Q: What is the starting design, and how does it sit on its target?

A: It is a nanobody against a putative restriction endonuclease domain-containing protein from Cytophagales. All structures and binding effects here are computed, not measured. Numbering runs sequentially along each chain, without an antibody scheme.

Target: MPTPVTSLTDLNLNNTYSYADYLTWQFTEVVELLRGKIMRRMGAPTDRHQALLGDLHAHFHTHLRRQACQVRIAPYDVRLPKPGRTADAAIYTVVLPDLCVICDPGKIEPRGCLGAPDLIIEIVSPRTAARDWKDKFDLYEEAGVLEYWIVLPQDNDISVFVLDETTARYRLVGEYAGPGPIPCRTLPGLNLNWADIFSENPA

Starting nanobody: QVQLVESGGGLVQPGGRLRLSCAASGFTSTFVFFQWYRQSPGTERELVAAIVLNLGLTDYGDSVKGRFTISRDNAKTTVYLEMNSLKPEDTATYYCSADDSGGDYWGRGTQVTVSS

This is the structural model for those sequences.
């Protein structure tokens, strides 16, 4: 029996790890794998992070009742394999987005999502390095996540990126920093307003 | 075609201040990561500061924290490096760099010399 890894400090952060390796880890730190490299989620989320996430989730959950698309919130493993490489030992990207929407039920498994969700929403933490946001942006673009929202709590702002299928590049389709509707391309019937999130959870 | 042009370098005394600018154009991505690097002869390039242009999120190298500030203009076409409390160790060629998902792009560099 291989010895479980019980401390993050026992891992060489320069190594490349697979999801098969990830499954053997028995430590409490939340980590992600970006193209096989460990990315550490530092510290617990703030109260305000949880309040914003809670309100976002409630709006998505209520809208999605009895519909094919499903919403999930962290901690929730999202595996982003290369095409045709879905064995655990062949998966090198595992992320835990704050919120995701999955419209293909075939991607939902007991251990989380296998394949790109239709929508990912992430709430910026001051403990996350600036480079990590660029790396995640590029990763979700490459993986084919159709819609990506970045919530910036200190500016009460949501930036929405939509994947242009002809170029395979994200386009910024809106920045929502004040009162008004926040359209969701993944869920056109969703009735979400900036105030529902930010006026209920002031900075 | 991405183009990056640095300016603002020069000679300054220890304790002095300088402001570097990087004028940028031609990006293909809507999400751009900018960096300032520096290099002295015979050394590897060292990260000085970075900014996610869309979000205004910043990072700094340990040797410059509290002394240097990276920022952007409102049009998001120019990135600045405000350098305060300059030391002889800050003497280097400073390069601005952008990661545009289509590749890494570099400016020509601007010389900063801190000398008494």
């Amino acid at each position: 029996m291989p010895t479980p890894v019980t401390s993050l400090t026992d891992l060489n952060l320069n190594n490349t790890y697979s999801y098969a390796d990830y499954l053997t880890w028995q430590f409490t730190e939340v980590v992600e794998l970006l193209r096989g490299k460990i990315m550490r989620r530092m510290g617990a989320p703030t109260d305000r992070h949880q309040a914003l996430l809670g309100d976002l989730h409630a709006h998505f959950h209520t809208h999605l009742r009895r519909q094919a698309c499903q919403v999930r919130i962290a901690p929730y493993d999202v595996r982003l394999p290369k095409p045709g490489r879905t064995a655990d030992a062949a998966i090198y990207t595992v992320v835990l987005p704050d919120l995701c929407v999955i419209c293909d039920p075939g991607k939902i498994e007991p251990r989380g999502c296998l394949g790109a969700p239709d929508l990912i929403i992430e709430i910026v933490s001051p403990r996350t390095a600036a480079r990590d946001w660029k790396d995640k942006f590029d990763l979700y673009e490459e993986a084919g996540v159709l819609e990506y929202w970045i919530v910036l709590p200190q500016d009460n702002d949501i930036s929405v990126f939509v994947l242009d299928e002809t170029t395979a590049r994200y386009r910024l389709v809106g920045e929502y920093a004040g009162p008004g509707p926040i359209p969701c391309r993944t869920l056109p019937g969703l009735n979400l307003n900036w105030a529902d999130i930010f006026s209920e959870n002031p900075a | 075609q991405v183009q990056l042009v640095e300016s603002g370098g020069g000679l300054v005394q220890p304790g002095g201040r300088l402001r570097l600018s990087c004028a940028a154009s031609g990006f293909t991505s809507t999400f751009v990561f900018f960096q300032w690097y520096r290099q002295s002869p015979g050394t590897e390039r060292e990260l000085v500061a970075a900014i996610v242009l869309n979000l205004g999120l910043t990072d700094y190298g340990d040797s410059v924290k509290g002394r240097f500030t990276i920022s952007r203009d409102n049009a998001k076409t120019t990135v600045y490096l405000e350098m305060n409390s300059l030391k002889p160790e800050d003497t280097a060629t400073y390069y601005c760099s952008a990661d545009d998902s289509g590749g890494d792009y570099w400016g020509r560099g601007t010389q900063v010399t801190v000398s008494s």

In CDR1, the nanobody's Phe31 lies against the target's Trp133, Lys134, Phe137, Ile150 and Phe161, bridging helix and strands, while Phe33 covers helical Ala130, Arg131 and Lys134. In CDR2, Val52 and Asp59 meet the target around Ala130, Leu55 touches Ile150, and Leu57 touches Val124 and Trp133. In CDR3, Ser101 hydrogen-bonds to the target's Lys134 and Asp138, and Asp99 rests against Lys134, near the like-charged Asp138. Framework Lys76 forms a salt bridge with the target's Glu175.

Q: What does changing the nanobody's phenylalanine 33 to tryptophan do?

A: It is predicted to destabilize the complex greatly. Phe33 fits against the target's Ala130, Arg131 and Lys134, but the tryptophan variant yields no reliable binding arrangement. The larger double ring may not fit beside the helix.

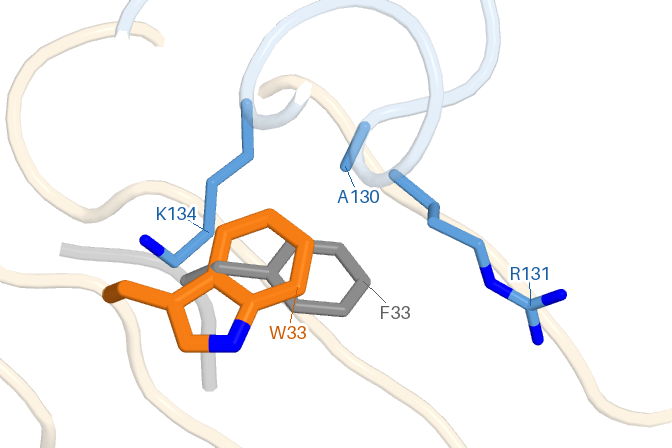
Phenylalanine 33 to tryptophan near Ala130, Arg131 and Lys134, with the old side chain gray, the new one orange and target residues blue. These views use one predicted model apiece and draw its polar contacts as dashes; the text follows the consensus of the predictions, so the two can differ.

Q: And asparagine 54 to leucine, in CDR2?

A: This is predicted to stabilize the complex, and it becomes the working design. Asn54 has no consistent partner, whereas leucine reaches Phe161 and Leu172 on the target's strands, probably burying nonpolar surface that an amide suits poorly. The nanobody's Asp99 also gains a salt bridge with the target's Arg131.

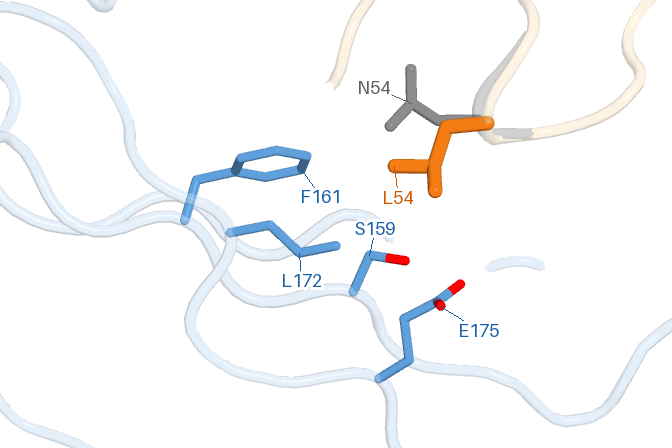
Asparagine 54 to leucine, with the target's Phe161 and Leu172.

Q: What about phenylalanine 33 to tyrosine?

A: Predicted stability is essentially unchanged, so the working design keeps phenylalanine. Tyrosine covers the same target residues, Ala130, Arg131 and Lys134, and the nanobody's Asp59 adds a hydrogen bond to the Arg131 backbone. The extra hydroxyl seems tolerated without clear benefit.

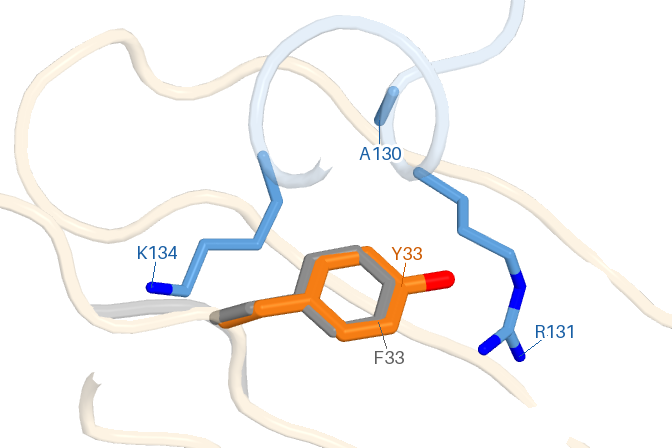
Phenylalanine 33 to tyrosine, with the target's Ala130, Arg131 and Lys134.

Q: The next step pairs valine 52 to phenylalanine with aspartate 59 to phenylalanine. What happens?

A: Together they are predicted to destabilize the complex severely. Both original CDR2 residues touch the target's Ala130, and Asp59 also contacts Ala129 and hydrogen-bonds to the Ala130 backbone. The variant cannot be placed dependably. Crowding or the loss of that bond could be responsible, and neither substitution can be singled out.

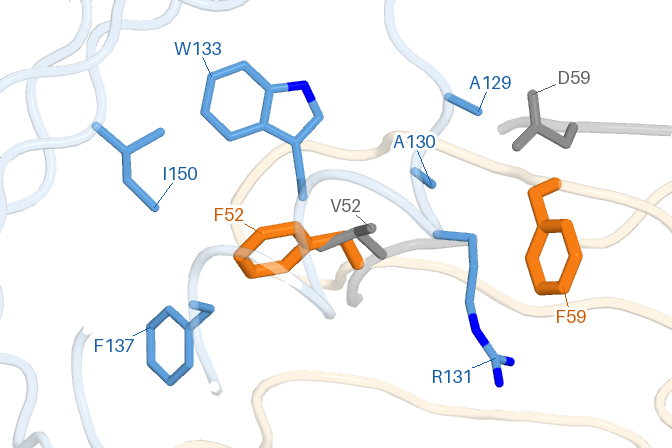
Valine 52 to phenylalanine and aspartate 59 to phenylalanine, with the target's Ala129, Ala130 and Arg131.

Q: How does aspartate 99 to tryptophan fare, in CDR3?

A: It is predicted to destabilize the complex and is dropped. Tryptophan lies against the target's Lys134, Phe137 and Asp138 and removes the like-charge pairing with Asp138, but gives up the Arg131 salt bridge. The nanobody's Ser101 also loses its hydrogen bond to Lys134, while Phe31 and Leu54 lose the target's Ile150 and Leu172, respectively. The added surface apparently cannot repay these losses.

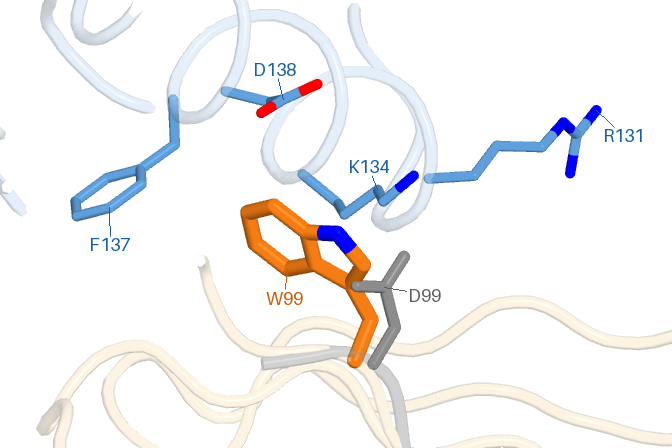
Aspartate 99 to tryptophan, with the target's Arg131, Lys134, Phe137 and Asp138.

Q: What about leucine 55 to arginine together with serine 101 to arginine?

A: The pair is predicted to destabilize the complex sharply. Position 55 trades nonpolar contact with the target's Ile150 for a salt bridge to Glu175. Position 101 gives up its hydrogen bonds to Lys134 and Asp138 and lands against the target's Arg169, positive beside positive. CDR1 also loses contacts on the strands. This step alone cannot apportion the damage.

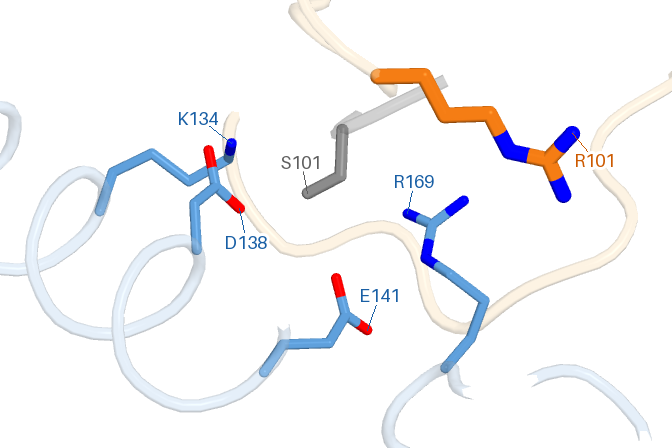
Serine 101 to arginine, with the target's Lys134, Asp138, Glu141 and Arg169.

Q: And aspartate 100 to serine?

A: The substitution is predicted to destabilize the complex, so aspartate stays. Asp100 hydrogen-bonds through its backbone to the target's Arg169, whereas serine only grazes Lys134, and neighboring Ser101 loses its bonds to Lys134 and Asp138. Serine has the same backbone, so the effect is probably indirect, perhaps through the shape of CDR3.

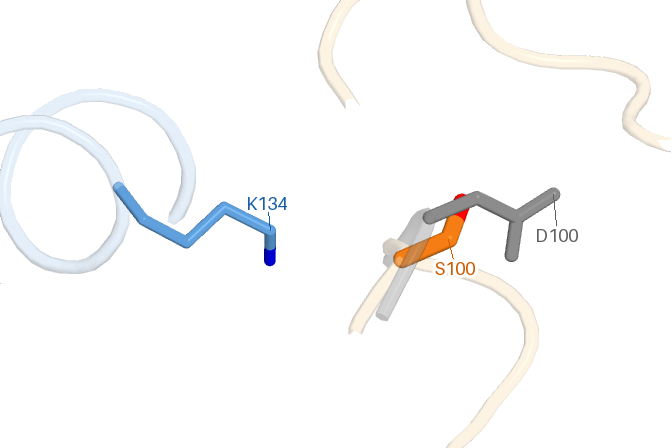
Aspartate 100 to serine, with the target's Lys134.

Q: What does leucine 55 to arginine do by itself?

A: Alone, it too is predicted to destabilize the complex greatly. Leucine rests on the target's Ile150, but with arginine no trustworthy arrangement emerges. A long, charged side chain seems ill suited to this nonpolar spot. It could account for the earlier pair's result, leaving the separate effect of arginine at 101 unknown.

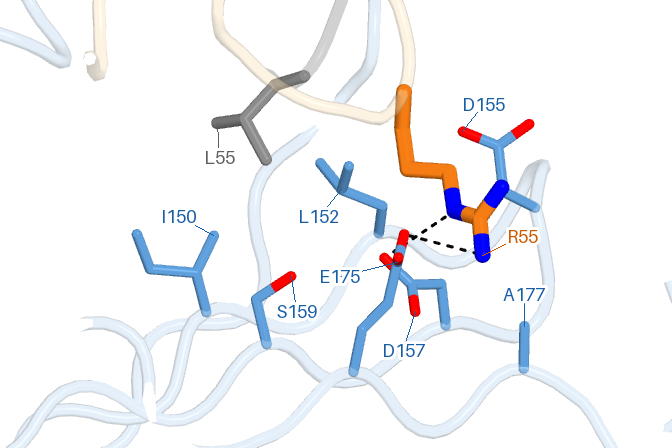
Leucine 55 to arginine, with the target's Ile150, Leu152 and Glu175.

Q: What happens when phenylalanine 31 to methionine accompanies phenylalanine 33 to tyrosine?

A: The combination is predicted to stabilize the complex, and both enter the working design. Met31 keeps the target's Lys134, Phe137 and Phe161, lets go of Trp133 and Ile150, and adds a hydrogen bond from its own backbone to Lys134. Tyr33 keeps the helix contacts. The nanobody's Asp59 gains a bond to the Arg131 backbone, while Asp100 loses its bond to Arg169. Since tyrosine alone makes little difference, methionine probably supplies the gain, perhaps because its flexibility lets the loop settle, though the two may cooperate.

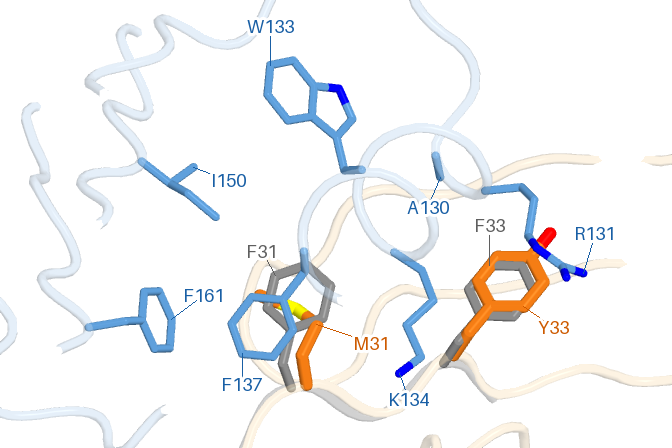
Phenylalanine 31 to methionine and phenylalanine 33 to tyrosine, with the target's Ala130, Arg131, Lys134, Phe137 and Phe161.

Q: How about leucine 57 to arginine, in CDR2?

A: It is predicted to destabilize the complex markedly. Leu57 nestles among the target's Val124, Ala130, Trp133 and Leu152. Arginine loses Trp133 and Leu152 and instead hydrogen-bonds to the backbone of Pro126 and Thr128. The nanobody's Met31 also loses Phe161, and Leu54 loses Leu172. The new polar bonds seem a poor exchange for hydrophobic burial.

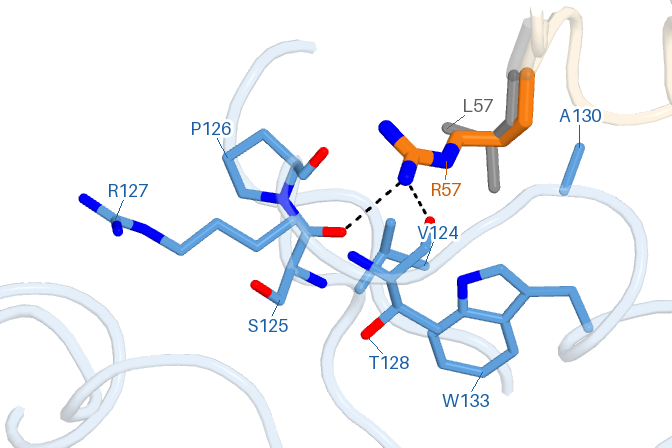
Leucine 57 to arginine, with the target's Val124, Pro126, Thr128, Ala130 and Trp133.

Q: And leucine 55 to tyrosine?

A: That is predicted to destabilize the complex by a wide margin. Tyrosine retains leucine's target partners, now Ile150 and Leu152, and adds Ser159. However, the nanobody's Met31 parts from Phe161 and Leu54 from Leu172, suggesting that the larger ring pushes nearby residues off the strands.

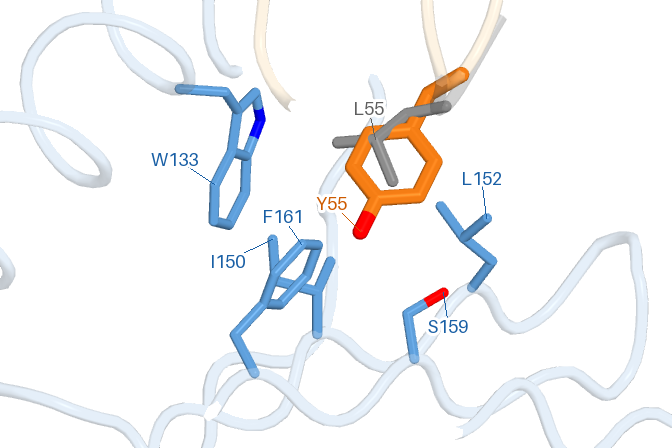
Leucine 55 to tyrosine, with the target's Ile150, Leu152, Ser159 and Phe161.

Q: What about leucine 55 to valine?

A: This is also predicted to destabilize the complex strongly. The shorter side chain scarcely reaches the target's Ile150 and Leu152. The nanobody's Thr30 gains a hydrogen bond to the target's Tyr170 backbone, but Asp59 loses its bond to Arg131. Taken with arginine and tyrosine, this suggests the site needs leucine's size and shape as well as its nonpolar character, and leucine stays.

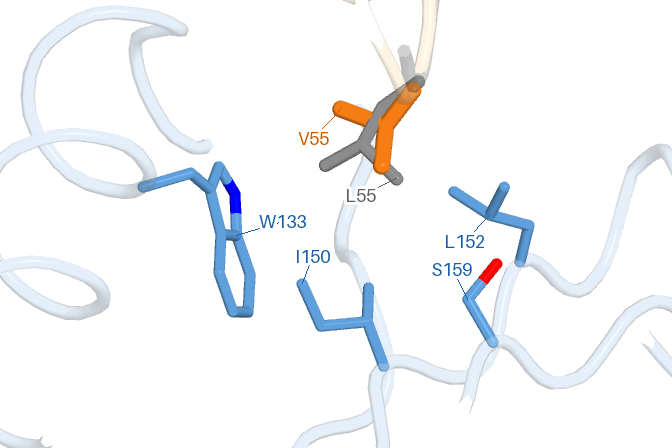
Leucine 55 to valine, with the target's Ile150 and Leu152.

Q: How does aspartate 99 to glutamate fare?

A: It is predicted to destabilize the complex. Glutamate preserves both the salt bridge to the target's Arg131 and the closeness to Asp138. Yet the nanobody's Met31 and Ser101 lose their hydrogen bonds to Lys134, and Met31 loses Phe161. Charge alone is apparently insufficient, and the extra methylene may disturb the arrangement around the lysine.

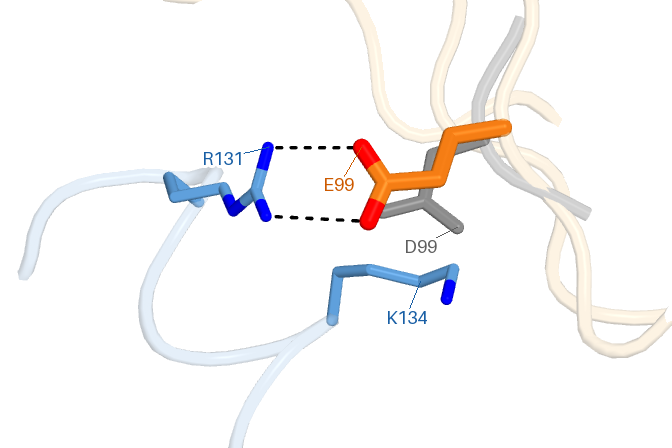
Aspartate 99 to glutamate, with the target's Arg131 and Lys134.

Q: What follows from tyrosine 33 to asparagine?

A: It is predicted to destabilize the complex considerably. Asparagine still touches the target's Lys134 and hydrogen-bonds to the Arg131 backbone, but no longer covers Ala130. The nanobody's Asp59 loses its hold on Ala129 and Ala130 too. A single aromatic ring seems to fit best here, with asparagine too small and tryptophan too large.

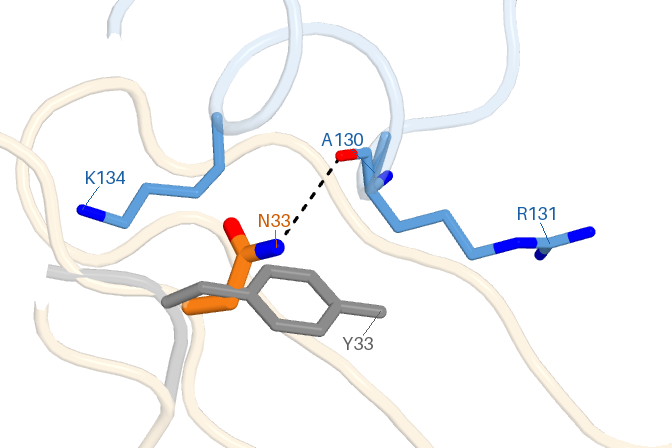
Tyrosine 33 to asparagine, with the target's Ala130, Arg131 and Lys134.

Q: And aspartate 99 to threonine?

A: Threonine is predicted to destabilize the complex greatly. It forfeits the salt bridge with the target's Arg131 and only brushes Lys134, and the nanobody's Met31 and Ser101 suffer the same losses as with glutamate. Every replacement tried here breaks the bond between Ser101 and Lys134, so aspartate may help organize this region despite the nearby Asp138.

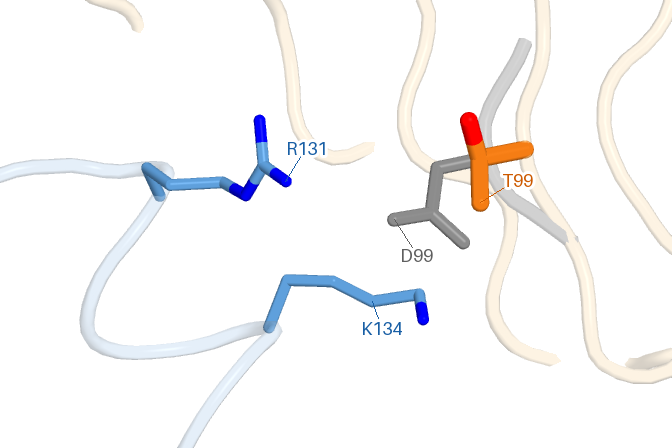
Aspartate 99 to threonine, with the target's Arg131 and Lys134.

Q: What does threonine 30 to proline do, in CDR1?

A: It is predicted to stabilize the complex and joins the working design. Threonine only skims the target's Phe137, Phe161, Tyr170 and Leu172, while proline sits firmly against Phe137, Phe161 and Leu172. Its nonpolar ring probably suits this patch, and its restricted backbone may steady the loop.

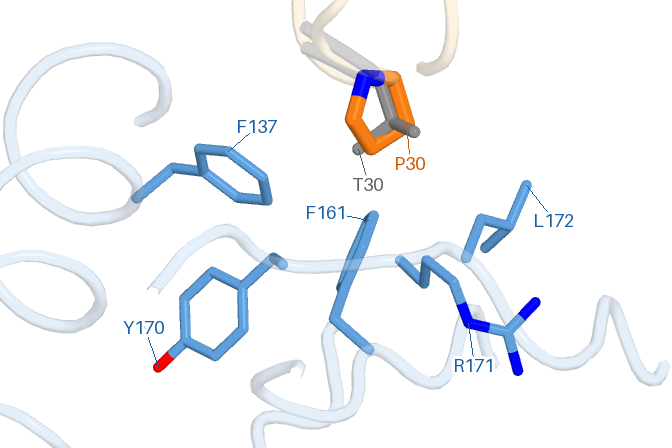
Threonine 30 to proline, with the target's Phe137, Phe161, Tyr170 and Leu172.

Q: Which design comes out best overall?

A: The one carrying threonine 30 to proline, phenylalanine 31 to methionine, phenylalanine 33 to tyrosine and asparagine 54 to leucine. Its complex is predicted to be far more stable than the starting one, with a confidently modelled interface.

Final nanobody: QVQLVESGGGLVQPGGRLRLSCAASGFTSPMVYFQWYRQSPGTERELVAAIVLLLGLTDYGDSVKGRFTISRDNAKTTVYLEMNSLKPEDTATYYCSADDSGGDYWGRGTQVTVSS

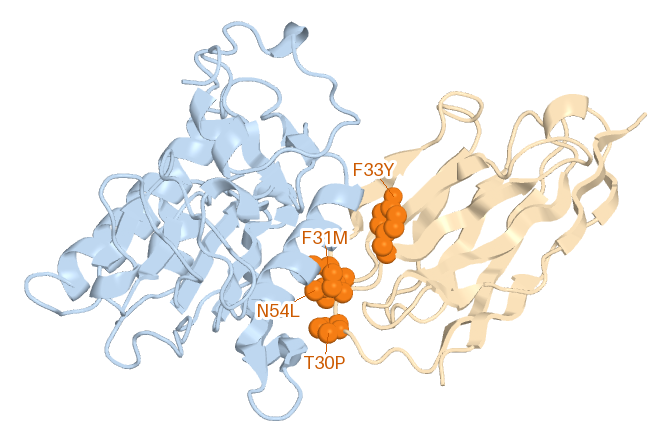
The whole final complex, with the target pale blue, the nanobody pale orange and side chains that differ from the start as orange spheres.

Q: So what does this target want from a binder?

A: The predictions favor close-fitting nonpolar side chains across its hydrophobic face: the nanobody's Pro30, Met31 and Leu54 over the target's Phe137, Phe161 and Leu172, Leu55 on Ile150 and Leu152, and Leu57 against Val124 and Trp133. Along the helix, they favor phenylalanine or tyrosine at binder position 33, with Val52 and Asp59 retained beside the target's Ala130. The charged stretch suits short polar side chains, with the binder's Asp99 pairing with Arg131, Ser101 bonding to Lys134 and Asp138, and Asp100 retained between them.

They disfavor arginine at 55 or 57, a larger or smaller residue at 55, tryptophan or asparagine at 33, paired phenylalanines at 52 and 59, and replacing Asp99, even with glutamate. A new salt bridge or hydrogen bond is not expected to help when it costs the surrounding nonpolar fit.